Substitutions in a minibinder against the flagellar brake protein YcgR

The starting design was a 65-residue minibinder whose third and fourth helices lay across strands and loops of its target, YcgR from Methylocaldum. All structures here were computed, and every change in binding reflects a model's assessment of the interface, with nothing measured.

Target sequence: MPADSNETQGAYLLKGRGEILEKLKLMQAKKCLLSAQTDGAGSGFVTTVVQVMPEKGLVVLDPSENADTNRQMLAAPRVVFRGQVDGIQSSFVLTGLIEANLNEQTVLAAAIPDALYWRQRRKFYRATIPVAMPAKCVVSLDGQPAEFGIADISVSGLALIDKICRLGDAYPVGHILEECRLILPGHGETMLGLELRNKAAVTWGNSPIGQRVGCLFRGAGRNFEARLQKFIYDVELLKKRQDGVMR

Starting binder: SRLERVKEAFDIYGEENFDKLLAFFRENFKTQQDFFDFIYEYLDDFDFEQKRLLRKLFYEIFLGR

Computed backbone of the complex, before any changes:
């Protein structure tokens, strides 16, 4: 399966300092395991992010228990770190690792990386719905049809765009909307239930405050899963073509 | 699949039988790169305690005594 090209690899590269710090802090909070590798064969170990120090521009990692490994890391011009957190594959490069002391413990430290690879795996991926493939959901609210756009979709659920808060207090988190008609452009329609899981206030442009309503699929059959995966694949293919085509 | 075998090994041996768990991992992971590729692919399939054991297993297999 030729899923990743050099063009798609570049699309997952985060370069914003704020974003990079946020992801490193997530790795710290989740105690994400990272492989750390130098360019030499067999020169690596498994570590974690111990602390992120934004004001000093530093990231701090556990050293190896193997002294030779630590010496190799300190001597290496670059060390590649790779891991997975919350279904997302990530990697980054640190240069100039130093040994330091943190709370009476020896640690490794380096400057925050200039870039961080951040790729949601397909089966855990929430696809943002592109304008060219407008998915929507028709729901019966008090006997009247209501059409909602879809902000994003995954194999387990979707987010409804509720610009005028039609899903108000009568539809609390945990409520199940029955007989929803999910319309996936080019992939047909499916009747299913939607369980409301969260509501977040959102504004679109200069519009009044609306909400994004996160939902889990309920009562979907086997044919729906295959259709949905094909739709998500086509969304990803469209995004790759848009990212890779320079005009 | 190797993921299934590793999960079964964690169920069978647990922390109490670390030596047997270590022997299983030595048989199934021959290089550091093989281990790194596996955890990069499947790390979220393991809970916190299993992740702690994976770090210890890597050390014992490839870096320690």
């Amino acid at each position: 399966m030729p899923a990743d090209s050099n063009e798609t690899q570049g699309a997952y590269l985060l370069k914003g300092r704020g974003e990079i710090l946020e992801k490193l802090k997530l790795m710290q909070a989740k105690k994400c395991l990272l492989s750390a590798q130098t360019d030499g064969a067999g020169s690596g170990f498994v570590t974690t992010v111990v602390q992120v120090m934004p004001e000093k521009g530093l990231v701090v990692l556990d050293p190896s228990e193997n002294a030779d490994t630590n010496r190799q890391m300190l001597a290496a011009p670059r060390v590649v770190f790779r891991g997975q957190v919350d279904g997302i594959q990530s990697s980054f490069v640190l240069t100039g690792l130093i040994e330091a002391n943190l709370n009476e413990q020896t640690v490794l430290a380096a400057a925050i990386p200039d870039a961080l690879y951040w790729r949601q795996r397909r089966k855990f991926y929430r696809a943002t719905i592109p304008v060219a493939m407008p998915a929507k959901c028709v729901v019966s609210l008090d006997g009247q049809p209501a059409e909602f756009g879809i902000a994003d979709i995954s194999v387990s659920g979707l987010a409804l765009i509720d610009k005028i808060c039609r899903l108000g207090d009568a539809y609390p988190v945990g409520h199940i909307l029955e007989e929803c008609r999910l319309i996936l452009p080019g992939h047909g329609e499916t009747m299913l239930g939607l369980e409301l899981r969260n509501k977040a206030a959102v504004t679109w442009g200069n519009s009044p405050i609306g909400q994004r309503v996160g939902c889990l699929f309920r009562g979907a059959g086997r044919n729906f899963e295959a259709r949905l995966q094909k739709f998500i694949y086509d969304v990803e293919l469209l995004k790759k073509r848009q990212d890779g085509v320079m005009r | 699949s190797r993921l299934e075998r590793v999960k079964e090994a964690f169920d069978i041996y647990g922390e109490e039988n670390f030596d047997k768990l270590l022997a299983f991992f030595r048989e199934n992971f021959k290089t550091q790169q093989d281990f790194f590729d596996f955890i990069y692919e499947y790390l979220d399939d393991f809970d916190f305690e299993q992740k702690r054991l994976l770090r210890k297993l890597f050390y014992e297999i490839f870096l320690g005594r």

On binder helix 3, F36 rested against target S35, Q37 and G44 to V46, while Y40, E41, L43 and D44 gathered around target Q84. On helix 4, R55 formed a salt bridge with target D62, and F58 joined F36 over target G44 to V46. Each trial altered the best design so far, called the parent.

Trial 1 combined F48W with R55A and was predicted to be very harmful. The variant could not be placed reliably on the target. In the parent, F48 lay against target K31, while R55 touched target L33, hydrogen-bonded to the V46 backbone and paired with D62. Alanine can make neither polar interaction, a plausible cost, although the tryptophan may also have contributed.

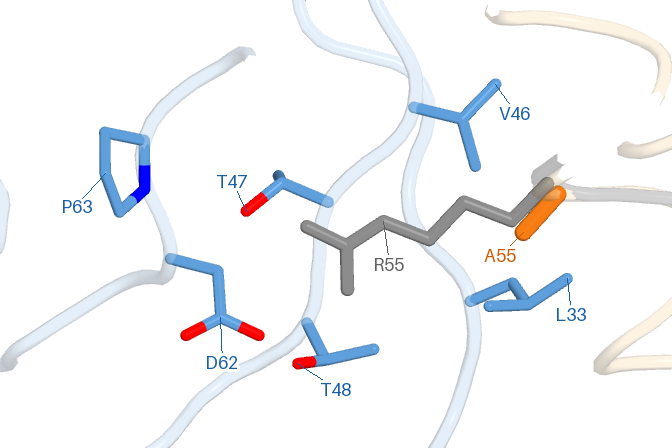
R55A is overlaid on the parent's pose near target L33, V46 and D62, with the old side chain gray, the new one orange and target residues blue. The close-ups each come from a single predicted structure, whose polar contacts are dashed; some don't hold up in repeat predictions, and the text doesn't count them.

Trial 2 introduced Y40S and D44F, and predicted affinity decreased sharply. No dependable complex emerged. Binder Y40 had covered target R82, G83 and Q89, and D44 had hydrogen-bonded to the backbone of target D86 and G87. Serine offers little packing surface and a phenyl ring cannot replace those bonds, so either substitution could have been responsible.

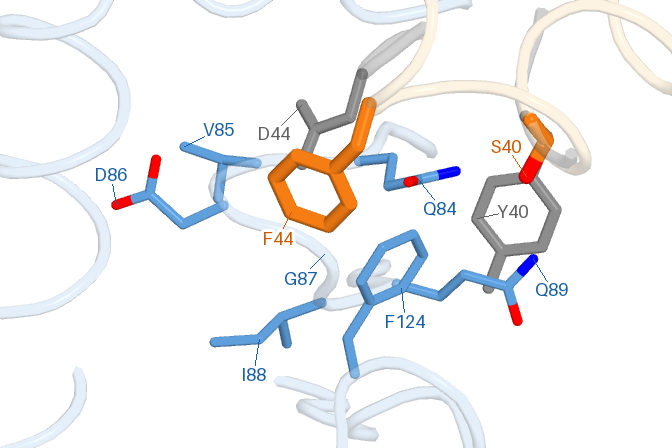
Y40S and D44F are overlaid on the parent's pose beside target Q84 to Q89.

Trial 3, Q33Y with L43F, was expected to give a much weaker binder. The parent's Q33 hydrogen-bonded to target Q37, and its L43 sat between target L33 and Q84. Aromatic rings may have been too bulky at either site, but the variant's placement was too uncertain to tell.

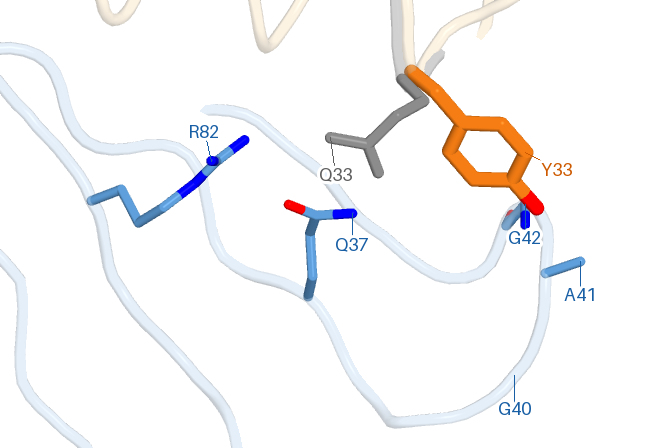
Q33Y is superimposed on the parent's pose near target Q37, G42 and R82.

Trial 4 paired Y40W with L63N and was predicted to be beneficial. Binder W40 kept the backbone hydrogen bonds to target Q84 and Q89 and the packing against R82 and Q89, while trading G83 for S90, S91 and Y117. Binder N63 gave up leucine's packing against target F45 and N66 but retained its backbone bond to N66. The indole's wider reach across the strands is a likely explanation, though it was not isolated here. Both substitutions were carried forward.

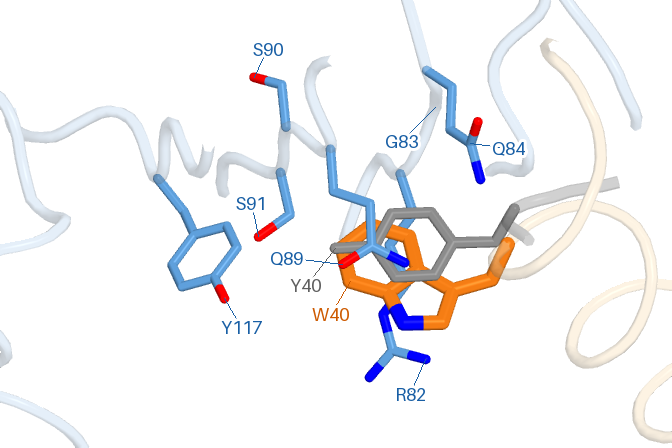
Y40W is shown among target R82, Q89, S90, S91 and Y117.

In trial 5, the predicted effect of F48E and F58Y was strongly negative. The model found no convincing arrangement. Binder F48 had touched target K31, and F58 had lain over target G44, F45 and V46. An added hydroxyl might fit poorly against that patch, but its effect cannot be separated from the glutamate's.

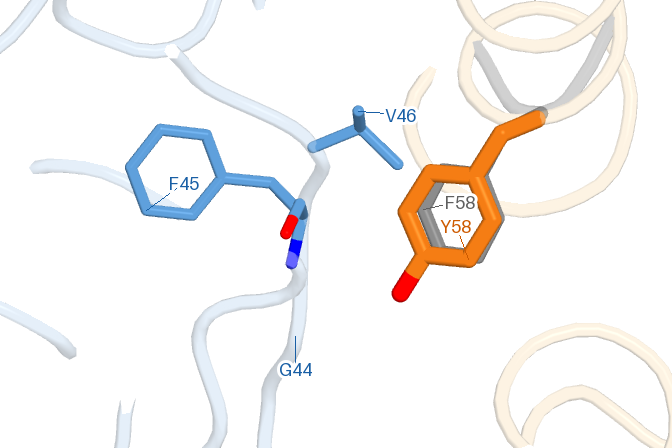
F58Y is overlaid on the parent's pose against target G44, F45 and V46.

Trial 6 tested W40F with E41K and was predicted to be highly deleterious. With no trustworthy pose, only the parent offered clues. Phenylalanine would probably cover less of the target than W40 did, and lysine put a positive charge where binder E41 had formed a salt bridge with target R121.

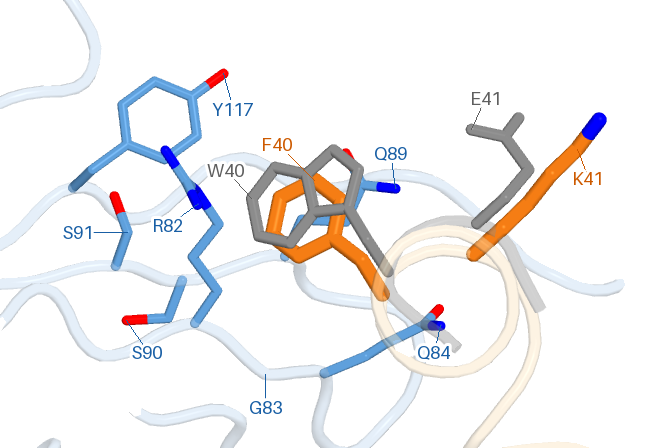
W40F and E41K appear with target R82, Q84, Q89 and Y117.

Trial 7 brought in I39L and F48D, and predicted affinity increased greatly. Binder I39 had grazed target S35 and Q84, and L39 grazed V46 and Q84. Binder D48 lost the ring's packing against target K31 and found no stable partner. These contacts do not explain so large a gain, though a negative charge might suit nearby target K30 and K31. This variant became the parent.

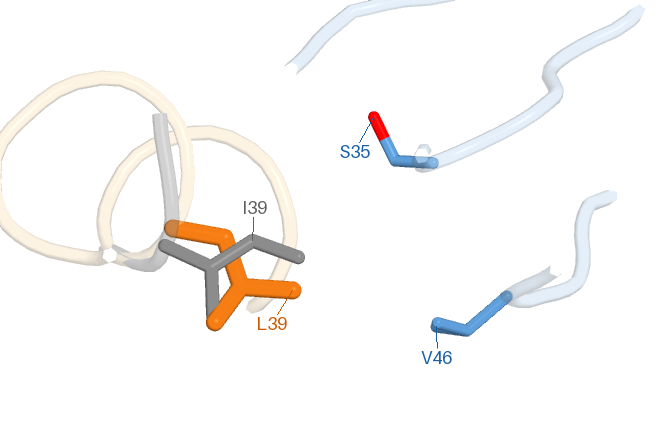
I39L is shown beside target S35 and V46.

Trial 8 made W40H alone, which was expected to yield a far weaker binder. Histidine kept only the packing against target R82, losing Q89, S90, S91 and Y117 along with the backbone bonds to Q84 and Q89. Binder E41 and D44 also lost their backbone bonds to target Q84, although L43 gained one. This suggests that the large ring helped seat the surrounding helix.

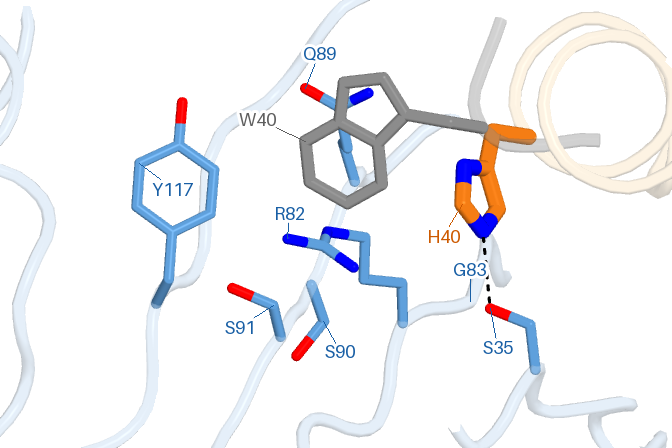
W40H is shown with target R82, Q89, S90, S91 and Y117.

Trial 9, the single substitution L43Q, was predicted to be helpful. Glutamine still lay against target L33 and Q84, and added a hydrogen bond to the L33 backbone. Its methylene groups apparently preserved the packing while its amide satisfied an available backbone group. Elsewhere, binder L39 settled against target V46, while W40 lost target S91 and R55 lost target L33. Q43 was kept in the parent.

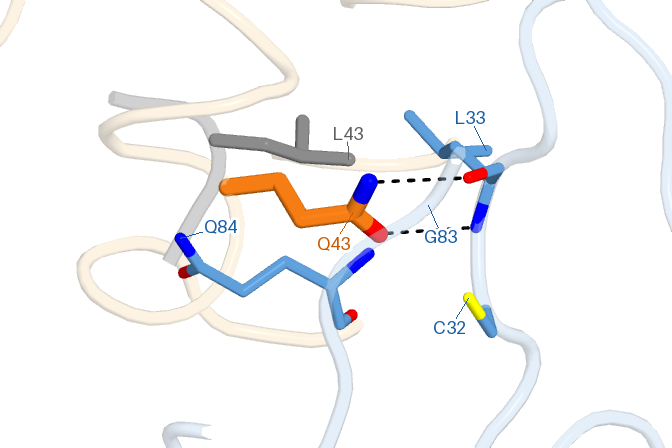
L43Q appears beside target C32, L33, G83 and Q84.

Trial 10 combined W40Y with Q43N, and the predicted effect was negative. Tyrosine kept the backbone bonds but exchanged target S90 and Y117 for G83. Asparagine reproduced glutamine's contacts, although elsewhere binder K51 lost a hydrogen bond to the backbone of target K31. Reduced aromatic coverage seems the simplest reading, without excluding a cost from the shorter amide.

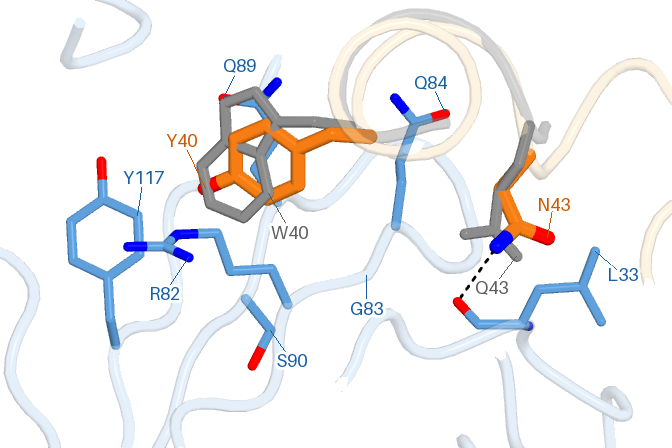
W40Y and Q43N are shown with target L33, R82, Q84, Q89 and Y117.

Trial 11 tested E41Y, which was predicted to be neutral. In this parent, E41 no longer paired with target R121 and held target Q84 only through its own backbone. Tyrosine made the same bond, probably explaining why the side chain mattered little. The parent stayed unchanged.

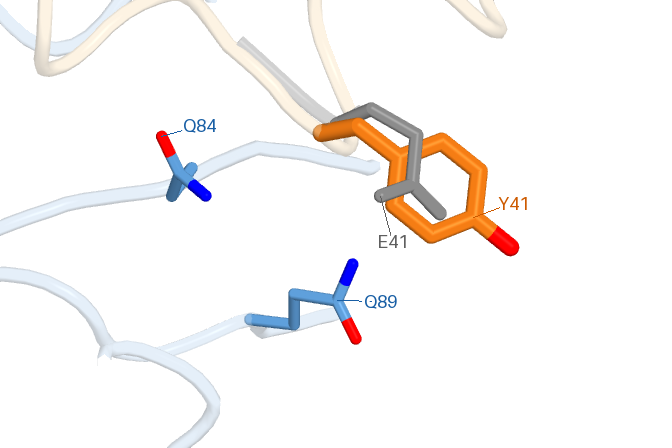
E41Y is shown near target Q84 and Q89.

With W40H and D44Y in trial 12, predicted affinity decreased steeply. Histidine kept its backbone bonds this time but lay against only target Q89, so lost packing was common to both histidine variants. Binder Y44 rested on target D86 and G87 without aspartate's hydrogen bonds to their backbone. That loop probably suits a small acceptor better than a ring, though W40H alone had already carried a large predicted cost.

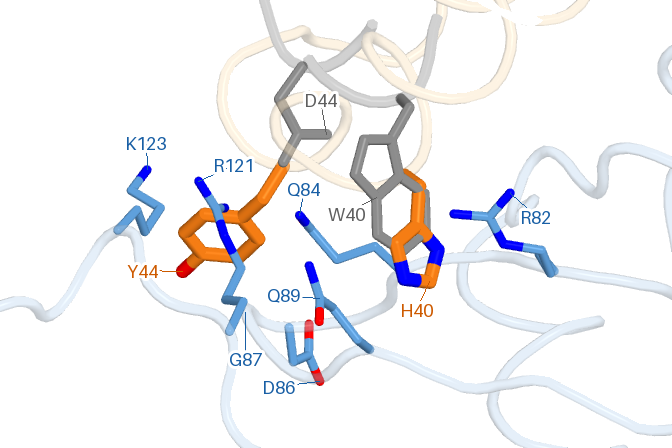
W40H and D44Y appear with target R82, Q84, D86, G87 and Q89.

Trial 13, Q43K with D48A, was predicted to be strongly deleterious. Lysine lost both the hydrogen bond and the packing at target L33, and only brushed Q84 and G87. Alanine gave up aspartate's faint contact with target K30 and K31. Both substitutions also made the binder more positive near those lysines, which may have added to the penalty.

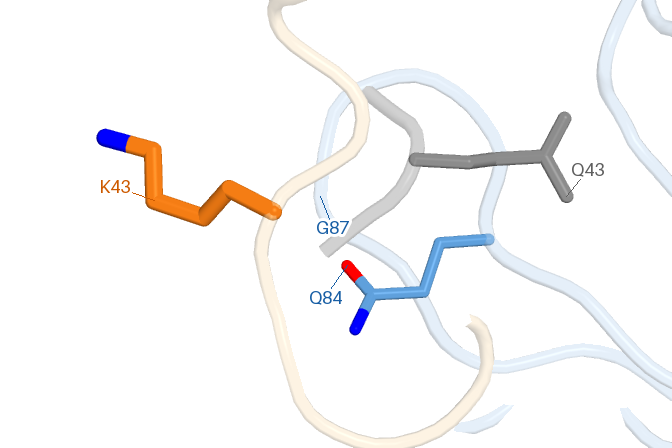
Q43K is shown near target Q84 and G87, with the parent overlaid on the new pose.

Trial 14 introduced L39N and E41W, and the variant was expected to be a much weaker binder. Binder N39 exchanged packing against target V46 for hydrogen bonds to S35 and the L33 backbone, while W41 reached target Q89 and R121. Meanwhile, binder K51 lost its bond to the target K31 backbone, and R55 lost its hold on target V46. The new contacts may have come at the expense of helix 4's fit.

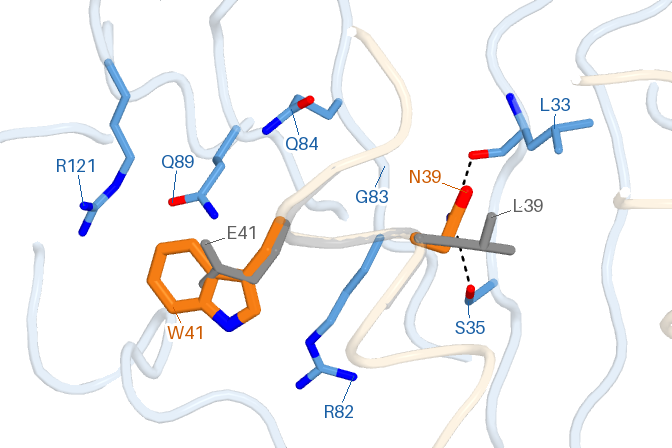
L39N and E41W appear with target L33, S35, Q89 and R121, with the parent overlaid on the new pose.

For K51Y with R55S in trial 15, the predicted effect was large and negative. The binding pose was unresolved. The parent's K51 had lain along target L33 and hydrogen-bonded to the backbone of K30 and K31, which a rigid ring might struggle to copy. Serine was probably too short to span target V46 and D62 as R55 had.

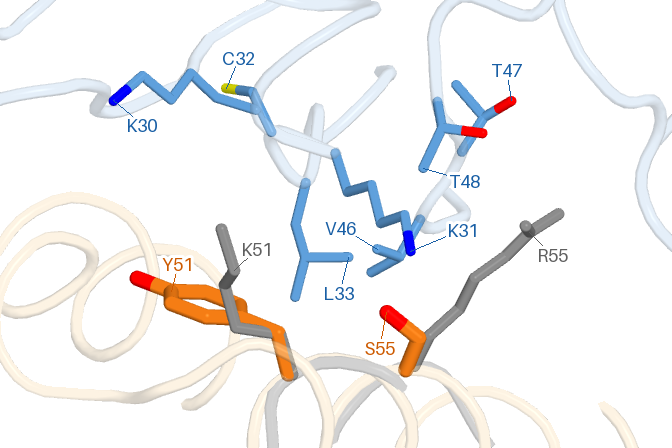
K51Y and R55S are overlaid on the parent's pose near target K30, K31, L33 and V46.

Trial 16 made K51W alone and was predicted to be severely harmful. Again no reliable pose emerged, so replacing this lysine was enough even with binder R55 intact. Presumably its flexible chain and terminal amine reached the backbone of target K30 and K31 in a way that an indole could not.

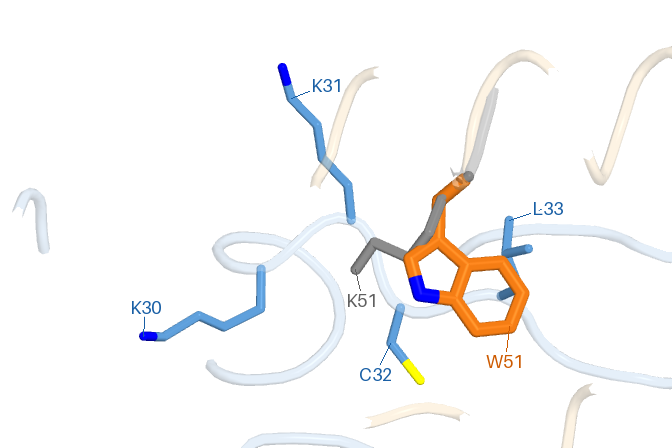
K51W is superimposed on the parent's pose beside target K30 to L33.

The best design overall came from trial 9 and carried I39L, Y40W, L43Q, F48D and L63N. Its interface was confidently modelled, and it was expected to be a much stronger binder than the start.

Final binder: SRLERVKEAFDIYGEENFDKLLAFFRENFKTQQDFFDFLWEYQDDFDDEQKRLLRKLFYEIFNGR

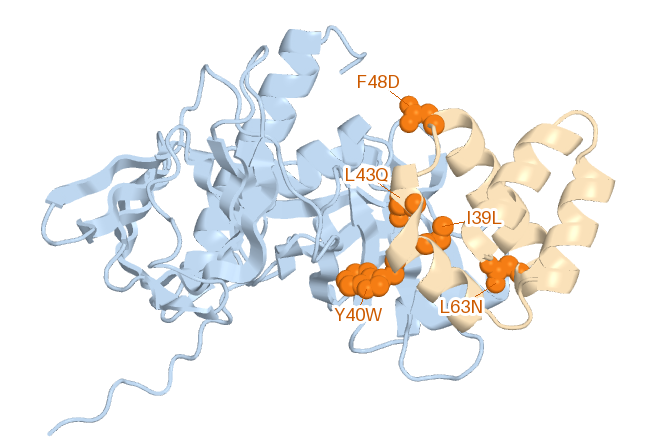
The final complex shows the target in pale blue and the binder in pale orange, with side chains that differ from the start as orange spheres.

Against this target, the predictions favor tryptophan at binder position 40, spread over target R82, Q89, S90 and Y117. They also favor polar side chains that reach the target's backbone: binder Q43 to L33, D44 to D86 and G87, K51 to K30 and K31, and R55 to V46, with a salt bridge to D62. The evidence is most direct for positions 40, 43 and 51, which were each changed alone. Hydrophobic binder residues F36, L39 and F58 covered the patch around target V46, although F36 was never varied. Binder L39, D48 and N63 arrived in paired substitutions, so their individual worth is uncertain, while position 41 tolerated tyrosine. The predictions argue against smaller side chains at 40 and aromatics at 51 and, more tentatively, against aromatics at 44, short residues at 55, lysine or phenylalanine at 43, and added polarity at 39 or 58.